# Shaping an antibody interface with ribosomal protein L7/L12

The starting design is an antibody Fv set against 50S ribosomal protein L7/L12 from Oscillatoria sp. FACHB-1407. All structures here are computer models, and every outcome is a binding prediction drawn from them, not a measurement.

Target: MERKLDLILEHLGIQLDATEFDVILAEVPPTHKISVIKTVRELTSLRLKDAKELVESAPVLLQTRSPLEKATTIKRHLEEAGAIVTITPHL

Starting design: VH: QVQLVQSGAEVKKPGASVKLSCKASGYIPRARYIHWVRQAPGQSLEWLGWILPILGLTQYSQKFQDRVTITRDTSARTSYMELSSLRSGDTAVYFCARPSSNKGGFGLAYWGKGTLVTVSS VL: DIQMTQSPDSLAVSLGERATINCKSSQSLFSKIQNKNLLAWYQQKPGQPPKVLIYWASTRASGVPDRFSASGSGTDFTLTISSLQAADVAVYYCHQPSLLLNTFGQGTKVEIK

Folding the sequences together gives this model.
């Protein structure tokens, strides 16, 4: 998800420097629920019941105030498991 | 039936801190947000922040972020809200509230009765 | 933060007549992720916590009478009470309950004329 202001500033050659990011588990297709639960357990160290409750609560925040590299790594792992994930600047 | 039970009224002096509690009775999934909202006498509702108890993640209103801390106990059934550096403008009823679903736009379906905090010299 | 502005601040309506409350946001409340306008309406009576009436801009919460309806999209939203009853005397709030940050409108007091 891109901010409208960021897109305008990029077009003009000006950049806003966001340094911290939030990771949102936006959607989990039913056919991928088990795989996403497994990945969430690996990322959070939650017990199975708790990870299932978290995944079933999507859209839900999974990580806050992370460097971009960590946020994109989390997004990649979850997307490989079949989730839809959004990264947004933490302002 | 789910009820949110809040701690009793508090009277504080300016400069002090207050820590309020909100406990869910009955079943609520641990992955449901808990919100804190206040209302000064005769004034509108002000959102303070929320906590996602299962992960301990929080978000705060920009207005209050330097003075508010929202926490939970190990069971994730009780949330605490602490407000520091109290001033007379902090006199209000403080509510906890929870949505029926974490999806955005659902609104806050469950509300505690509120805790009156009075700040006076 | 998104600002939420209600109008009017107060209104007086005869029993059985229509009451209309407006809410404007400083930014669009449409969520592409959820494909919904993230806007809720609350009723608050003196000495009580708020009670949710409407969520997703137009969906009536369970147990809320049919005389309450709501519409709107983007930045402009409306709550309507089709036939005001004595029990509807209250303050009404709009609320932007996004996943991350939340904002309430300043409230609209509804009274019997």
């Amino acid at each position: 998800m891109e901010r409208k202001l960021d897109l305008i500033l990029e077009h003009l050659g000006i950049q806003l420097d966001a340094t911290e990011f939030d990771v949102i588990l936006a959607e989990v297709p039913p056919t991928h629920k088990i795989s996403v639960i497994k990945t969430v357990r690996e990322l959070t160290s939650l017990r199975l019941k708790d990870a299932k409750e978290l995944v079933e609560s999507a859209p839900v925040l999974l990580q806050t105030r992370s460097p971009l590299e960590k946020a994109t790594t989390i997004k990649r792992h979850l997307e490989e498991a079949g989730a839809i994930v959004t990264i947004t600047p933490h302002l | 039936q789910v009820q949110l039970v809040q701690s009793g009224a508090e009277v504080k002096k300016p400069g002090a801190s207050v820590k309020l509690s909100c406990k869910a009775s009955g079943y609520i999934p641990r992955a449901r947000y808990i919100h804190w909202v206040r209302q000064a006498p005769g004034q509108s509702l002000e959102w303070l922040g929320w906590i996602l108890p299962i992960l301990g993640l929080t978000q705060y209103s920009q207005k209050f972020q330097d003075r508010v801390t929202i926490t939970r106990d190990t069971s994730a059934r009780t949330s605490y809200m602490e407000l520091s550096s109290l001033r007379s403008g902090d006199t209000a009823v403080y509510f906890c509230a929870r949505p029926s679903s974490n999806k955005g736009g659902f609104g806050l379906a469950y509300w505690g009765k509120g805790t009156l905090v009075t700040v006076s010299s | 933060d998104i600002q939420m502005t209600q109008s009017p601040d107060s209104l007086a309506v005869s029993l059985g007549e229509r009451a209309t409350i407006n809410c404007k946001s400083s930014q669009s409340l449409f969520s592409k992720i959820q494909n919904k306008n993230l806007l809720a309406w609350y009723q608050q009576k003196p000495g009580q916590p708020p009670k949710v009436l409407i969520y997703w801009a137009s969906t009536r919460a369970s147990g809320v009478p049919d005389r309450f309806s709501a519409s709107g999209s983007g930045t402009d939203f409306t709550l309507t009470i089709s036939s005001l009853q004595a029990a509807d005397v209250a303050v009404y709030y709009c609320h932007q309950p996004s996943l991350l940050l939340n904002t309430f409108g300043q409230g609209t007091k509804v009274e019997i004329k």

Residues are numbered sequentially along each chain, without an antibody numbering scheme. Antibody residues are marked heavy or light; the others belong to the target.

Heavy CDR-H1 meets a target helix, with heavy Arg30 forming a salt bridge to Asp50 and heavy Ala31 resting on Glu53 and Leu54. CDR-H2 covers a largely hydrophobic patch that includes Leu46, Leu54 and the strand from Val60 to Leu62, while heavy Tyr33 hydrogen-bonds to the Leu61 backbone. CDR-H3 and the light chain gather around Pro59.

## Round 1: How does heavy I54E fare?

It ranks far lower than the starting design. Heavy Ile54, in CDR-H2, lies against Asp50, and with glutamate there the complex has no reliable pose. Repulsion between neighbouring carboxylates is a plausible cause.

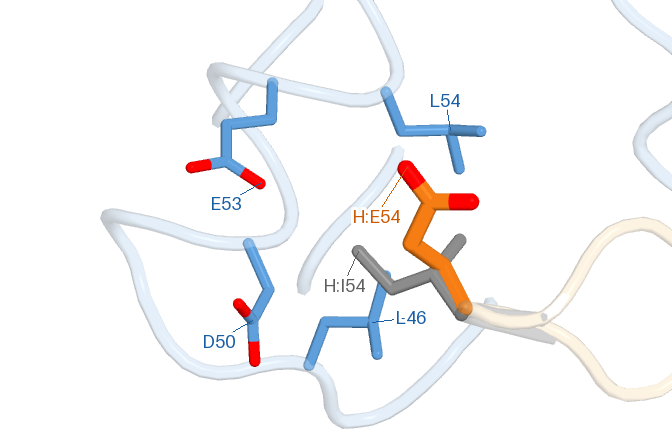
Heavy I54E overlaid on the earlier pose near Leu46, Asp50, Glu53 and Leu54, with the old side chain gray, the new one orange and target residues blue. Each close-up shows one of several predicted models, with close polar atoms joined by dashes; the description keeps to bonds found in a majority of the models.

## Round 2: What comes of heavy L55Q+L57H?

The ranking is essentially unchanged, so the starting design remains the running best. Heavy Leu55 nestles among Thr44, Leu46, Leu54 and Leu62, which glutamine only grazes. Heavy His57 keeps the leucine's contact with Leu61, reaches Thr64 and hydrogen-bonds to the Leu62 backbone. Heavy Tyr27 also gains a hydrogen bond to Glu53. These polar gains may offset the lost packing.

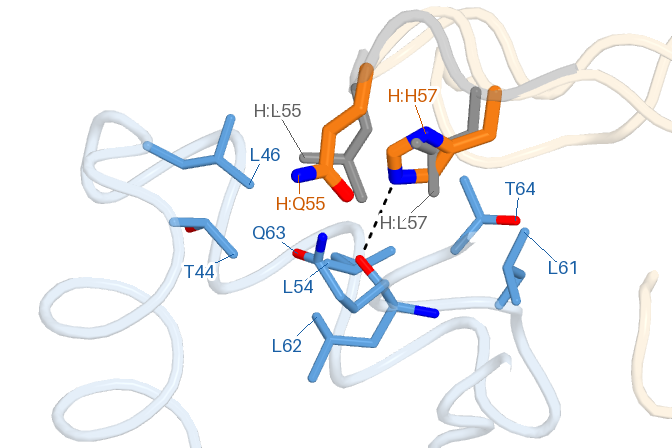
Heavy L55Q+L57H with Thr44, Leu46, Leu54 and Leu61 through Thr64.

## Round 3: Where does heavy R30K+L52Y+I54L+K103F land?

This variant ranks much lower, although the main contacts survive. Heavy Lys30 still pairs with Asp50, heavy Tyr52 stays on Val60, heavy Leu54 covers Asp50 and the target's Leu54, and heavy Phe103 stays on Pro59. Heavy Ala31 loses Leu54, but the contacts do little to explain so large a drop.

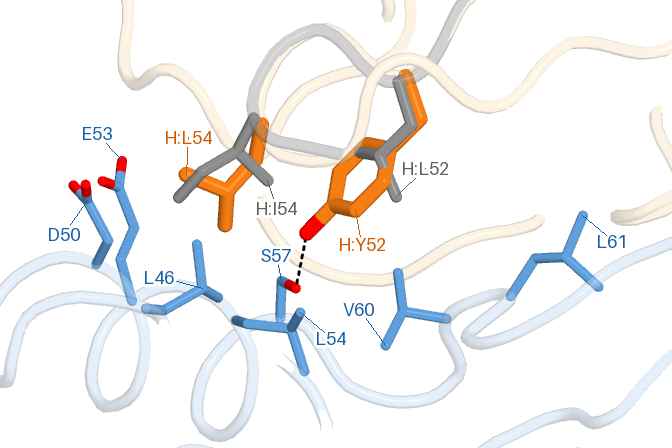
Heavy I54L+L52Y with Asp50, Leu54, Val60 and Leu61.

## Round 4: What does heavy A31K+Q59L do?

The pair ranks far below the running best. Heavy Lys31 forms salt bridges to Asp50 and Glu53 but gives up the alanine's contact with Leu54. Heavy Leu59 settles on His90, which glutamine only brushed, and heavy Leu52 comes off Val60. Exposed salt bridges compete with water and may not repay the disturbed hydrophobic fit, though either substitution could be responsible.

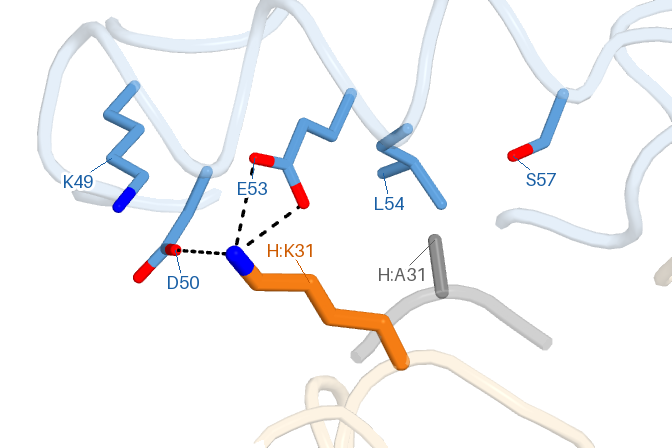
Heavy A31K beside Lys49, Asp50, Glu53, Leu54 and Ser57.

## Round 5: How do heavy R30F+L57Y+N102F and light L99M compare?

Together they rank lower. Heavy Tyr57 spreads along Leu61 to Thr64 and bonds to the Leu62 backbone, heavy Phe102 trades Ser57 for Ala58 and Pro59, and light Met99 adds Val60. However, heavy Phe30 cannot offer Asp50 a polar partner, and heavy Leu55 leaves Thr44. Those losses may outweigh the broader packing.

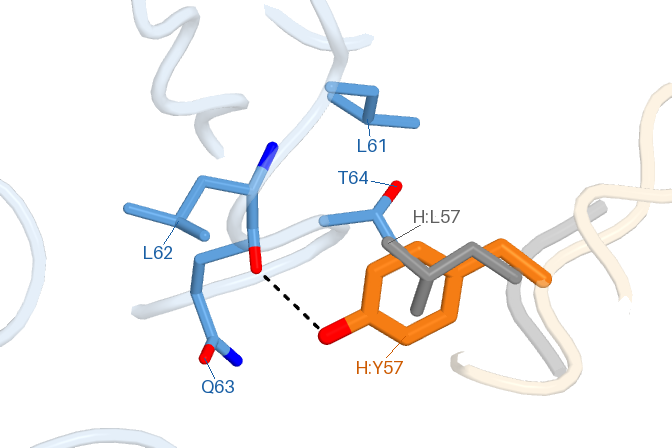
Heavy L57Y along Leu61, Leu62, Gln63 and Thr64.

## Round 6: What follows from light L100T?

It ranks higher and becomes the running best. Light Leu100, in CDR-L3, only skims Asp22, Leu61 and Thr88; threonine skims just Asp22 and Leu61, and heavy Ala31 slips off Leu54. No new contact explains the gain. A smaller, polar side chain may suit this edge better than a poorly buried leucine.

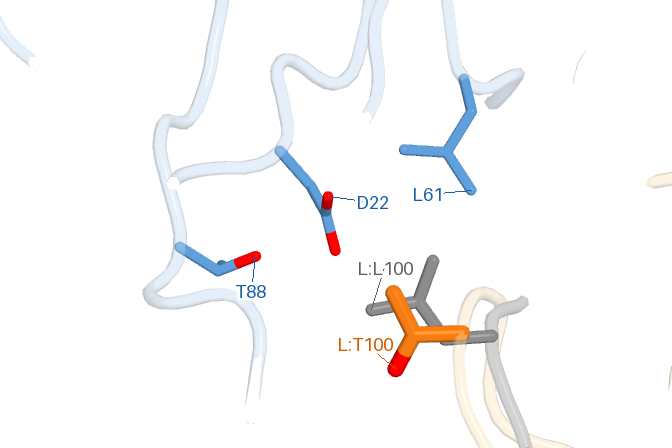
Light L100T near Asp22, Leu61 and Thr88.

## Round 7: How does heavy A31K+L55R+L57F+T58K turn out?

It ranks far lower, with no dependable pose to inspect. The substitutions add positive charges in CDR-H1 and CDR-H2, including an arginine where heavy Leu55 sits among target leucines. Burying that charge could be costly, but A31K also belongs to the round 4 variant, and no single cause can be separated out.

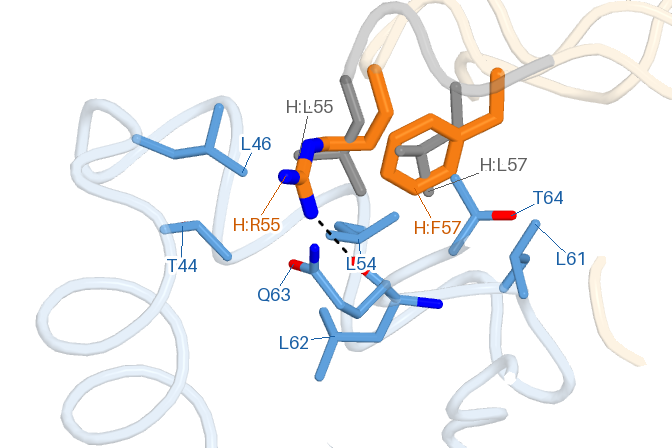
Heavy L55R+L57F with Thr44, Leu46, Leu54 and Leu61 through Thr64.

## Round 8: What is the effect of light A61E+L101Y?

The result ranks lower than the running best. Light position 61, in CDR-L2, makes no lasting target contact before or after. Light Tyr101 reaches the terminal Leu91, which the leucine did not, packing against it and bonding to its backbone. Meanwhile, light Leu99 loses Pro59 and heavy Ile54 loses Leu54. A grip on a potentially mobile chain end may be a poor exchange for these contacts.

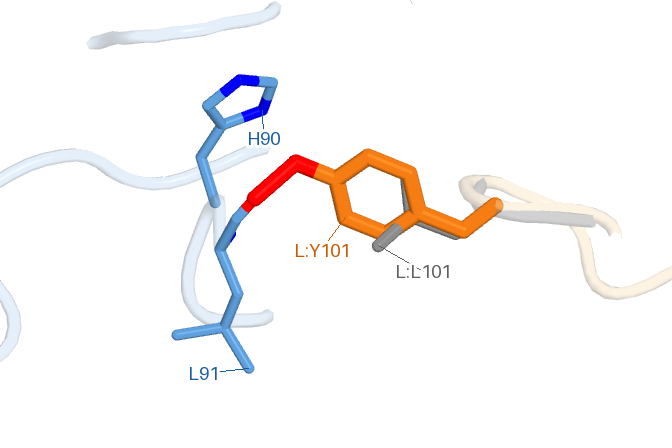
Light L101Y beside His90 and Leu91.

## Round 9: Where does heavy W50Y+I54V stand?

Ranking higher, this pair joins light L100T in the running best. Heavy Tyr50 rests on Leu61 as tryptophan did, and heavy Gln59 now packs there too. Heavy Val54 keeps Asp50 while exchanging Leu54 for Leu46. Both side chains are smaller, which may let CDR-H2 settle more comfortably, but this round cannot divide the credit.

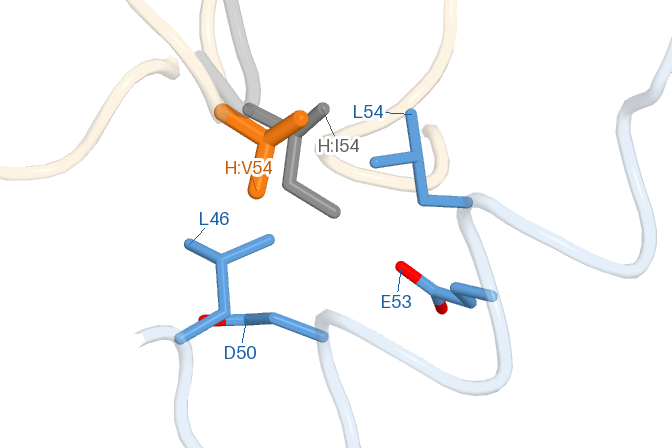
Heavy I54V with Leu46, Asp50, Glu53 and Leu54.

## Round 10: What happens with heavy V54R and light L99F?

The design ranks much lower, and its pose becomes uncertain. Heavy Val54 had fitted against Leu46 and Asp50, and light Leu99 against Ile24 and Pro59. Arginine complements Asp50 in charge but may be too long and polar beside Leu46; phenylalanine could equally crowd its own site.

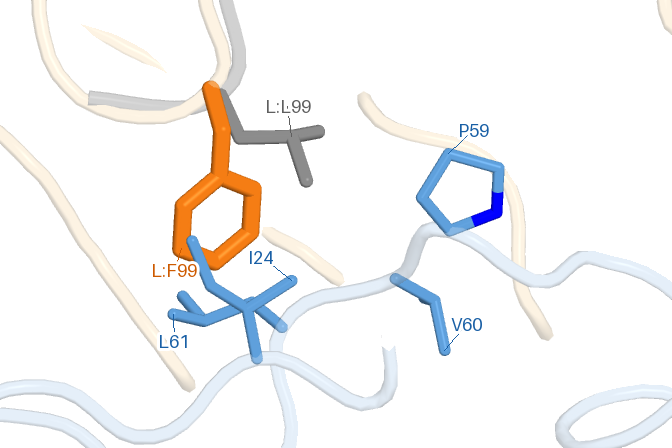
Light L99F overlaid on the earlier pose near Ile24, Pro59, Val60 and Leu61.

## Round 11: How does heavy Y50H+L55V perform?

This combination ranks far lower. Heavy His50 no longer holds Leu61, and heavy Val55 retains only Leu46 from the leucine's pocket. Heavy Thr58 also loses its backbone hydrogen bond to Arg65. The shorter side chains probably leave the patch underfilled, without enough compensation from a new bond between heavy Gln59 and Thr64.

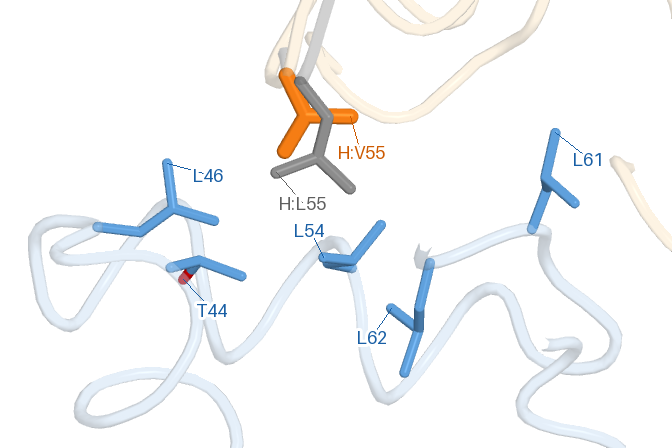
Heavy L55V with Thr44, Leu46, Leu54, Leu61 and Leu62.

## Round 12: What results from heavy Y50F+L52T?

Far lower is where this pair ranks. Heavy Phe50 only grazes Leu61, and heavy Thr52 contacts Leu61 instead of Val60, which heavy Pro53 picks up. Heavy Arg30 loses its salt bridge, heavy Ala31 leaves Glu53 and heavy Leu55 leaves Thr44. Such scattered changes suggest that the loops sit differently, so the missing tyrosine hydroxyl cannot be singled out.

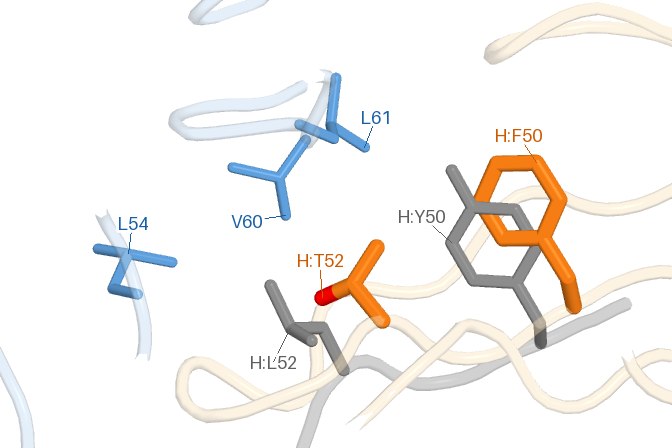
Heavy L52T+Y50F with Leu54, Val60 and Leu61.

## Round 13: What does heavy R30S bring?

It ranks about level with the running best and is not carried forward. Serine replaces the arginine's salt bridge to Asp50 with a hydrogen bond and preserves the backbone bond to Glu53, while light Ile33 gains Pro59. A neutral polar partner for Asp50 appears sufficient.

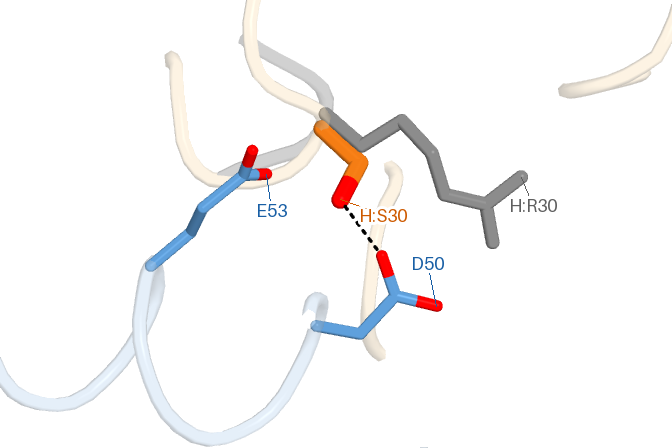
Heavy R30S beside Asp50 and Glu53.

## Round 14: How does heavy Y50W compare?

Restoring tryptophan ranks lower. It still lies on Leu61, but heavy Leu57 and heavy Gln59 both lose that residue. This single substitution shows that tyrosine is preferred in the current design, perhaps because its smaller ring leaves room for those neighbours.

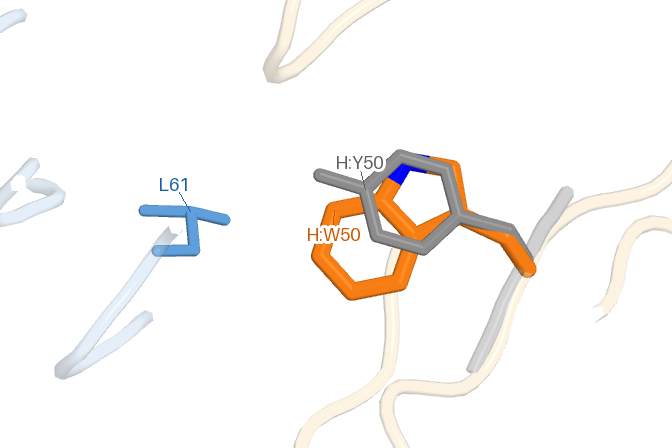
Heavy Y50W against Leu61.

## Round 15: What comes of heavy P29S+G104K+G105H and light A61E?

The variant ranks higher, and all four substitutions enter the running best. Heavy Ser29 hydrogen-bonds to Glu53, which proline only brushed. In CDR-H3, where glycine skimmed Pro59, heavy Lys104 bonds to the backbones of Glu56 and Ala58. Carbonyls exposed at a helix end are natural partners for lysine's positive tip. Light Ile33 also gains Pro59, while heavy His105 and light Glu61 make no lasting target contact. The new hydrogen bonds plausibly explain the gain, but neither is tested alone.

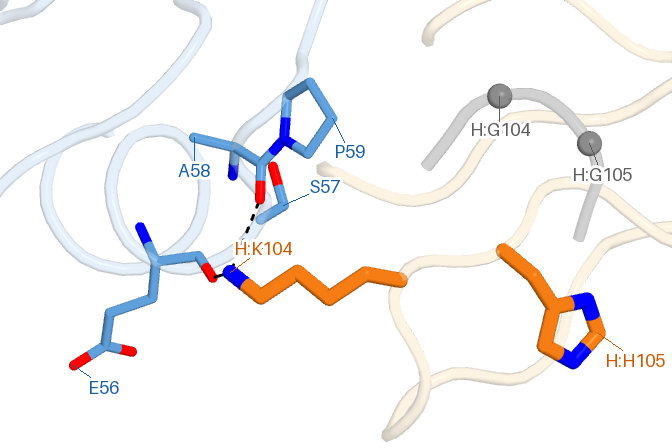
Heavy G104K+G105H with Glu56, Ser57, Ala58 and Pro59, the old binder overlaid on the new pose.

## The overall best design

The round 15 design ranks far higher than the start, and its interface is predicted with confidence. It carries heavy P29S+W50Y+I54V+G104K+G105H and light A61E+L100T.

Final design: VH: QVQLVQSGAEVKKPGASVKLSCKASGYISRARYIHWVRQAPGQSLEWLGYILPVLGLTQYSQKFQDRVTITRDTSARTSYMELSSLRSGDTAVYFCARPSSNKKHFGLAYWGKGTLVTVSS VL: DIQMTQSPDSLAVSLGERATINCKSSQSLFSKIQNKNLLAWYQQKPGQPPKVLIYWASTRESGVPDRFSASGSGTDFTLTISSLQAADVAVYYCHQPSLTLNTFGQGTKVEIK

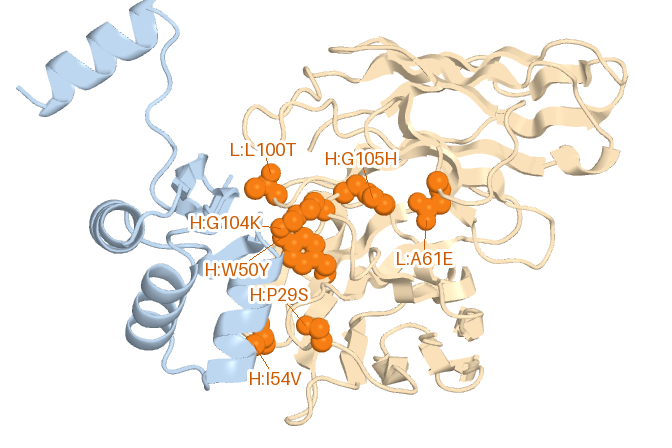
The final complex, with the target pale blue, the binder pale orange and side chains that differ from the start as orange spheres.

## What this target wants

The predictions favor a snug hydrophobic centre built from CDR-H2. Heavy Tyr50 covers Leu61 and is preferred to tryptophan. Heavy Leu52 meets Val60, compact heavy Val54 fits Leu46 and Asp50, and heavy Leu55 and Leu57 flank Leu62, although a glutamine and histidine pair there is tolerated. Heavy Phe106 and light Ile33, Gln34 and Leu99 surround Pro59.

Around that centre, the favored design has polar partners: heavy Ser29 for Glu53, heavy Arg30 for Asp50 (serine serves about as well), and heavy Tyr33 and Lys104 for target backbone. At the edge, light position 100 does better with threonine than leucine.

The clearest thing to avoid is glutamate at heavy 54. Evidence from combined substitutions also argues against lysine at heavy 31, arginine at heavy 54 or 55, and shrinking heavy 50 and 55 together. Added salt bridges or aromatic bulk do not by themselves promise stronger predicted binding.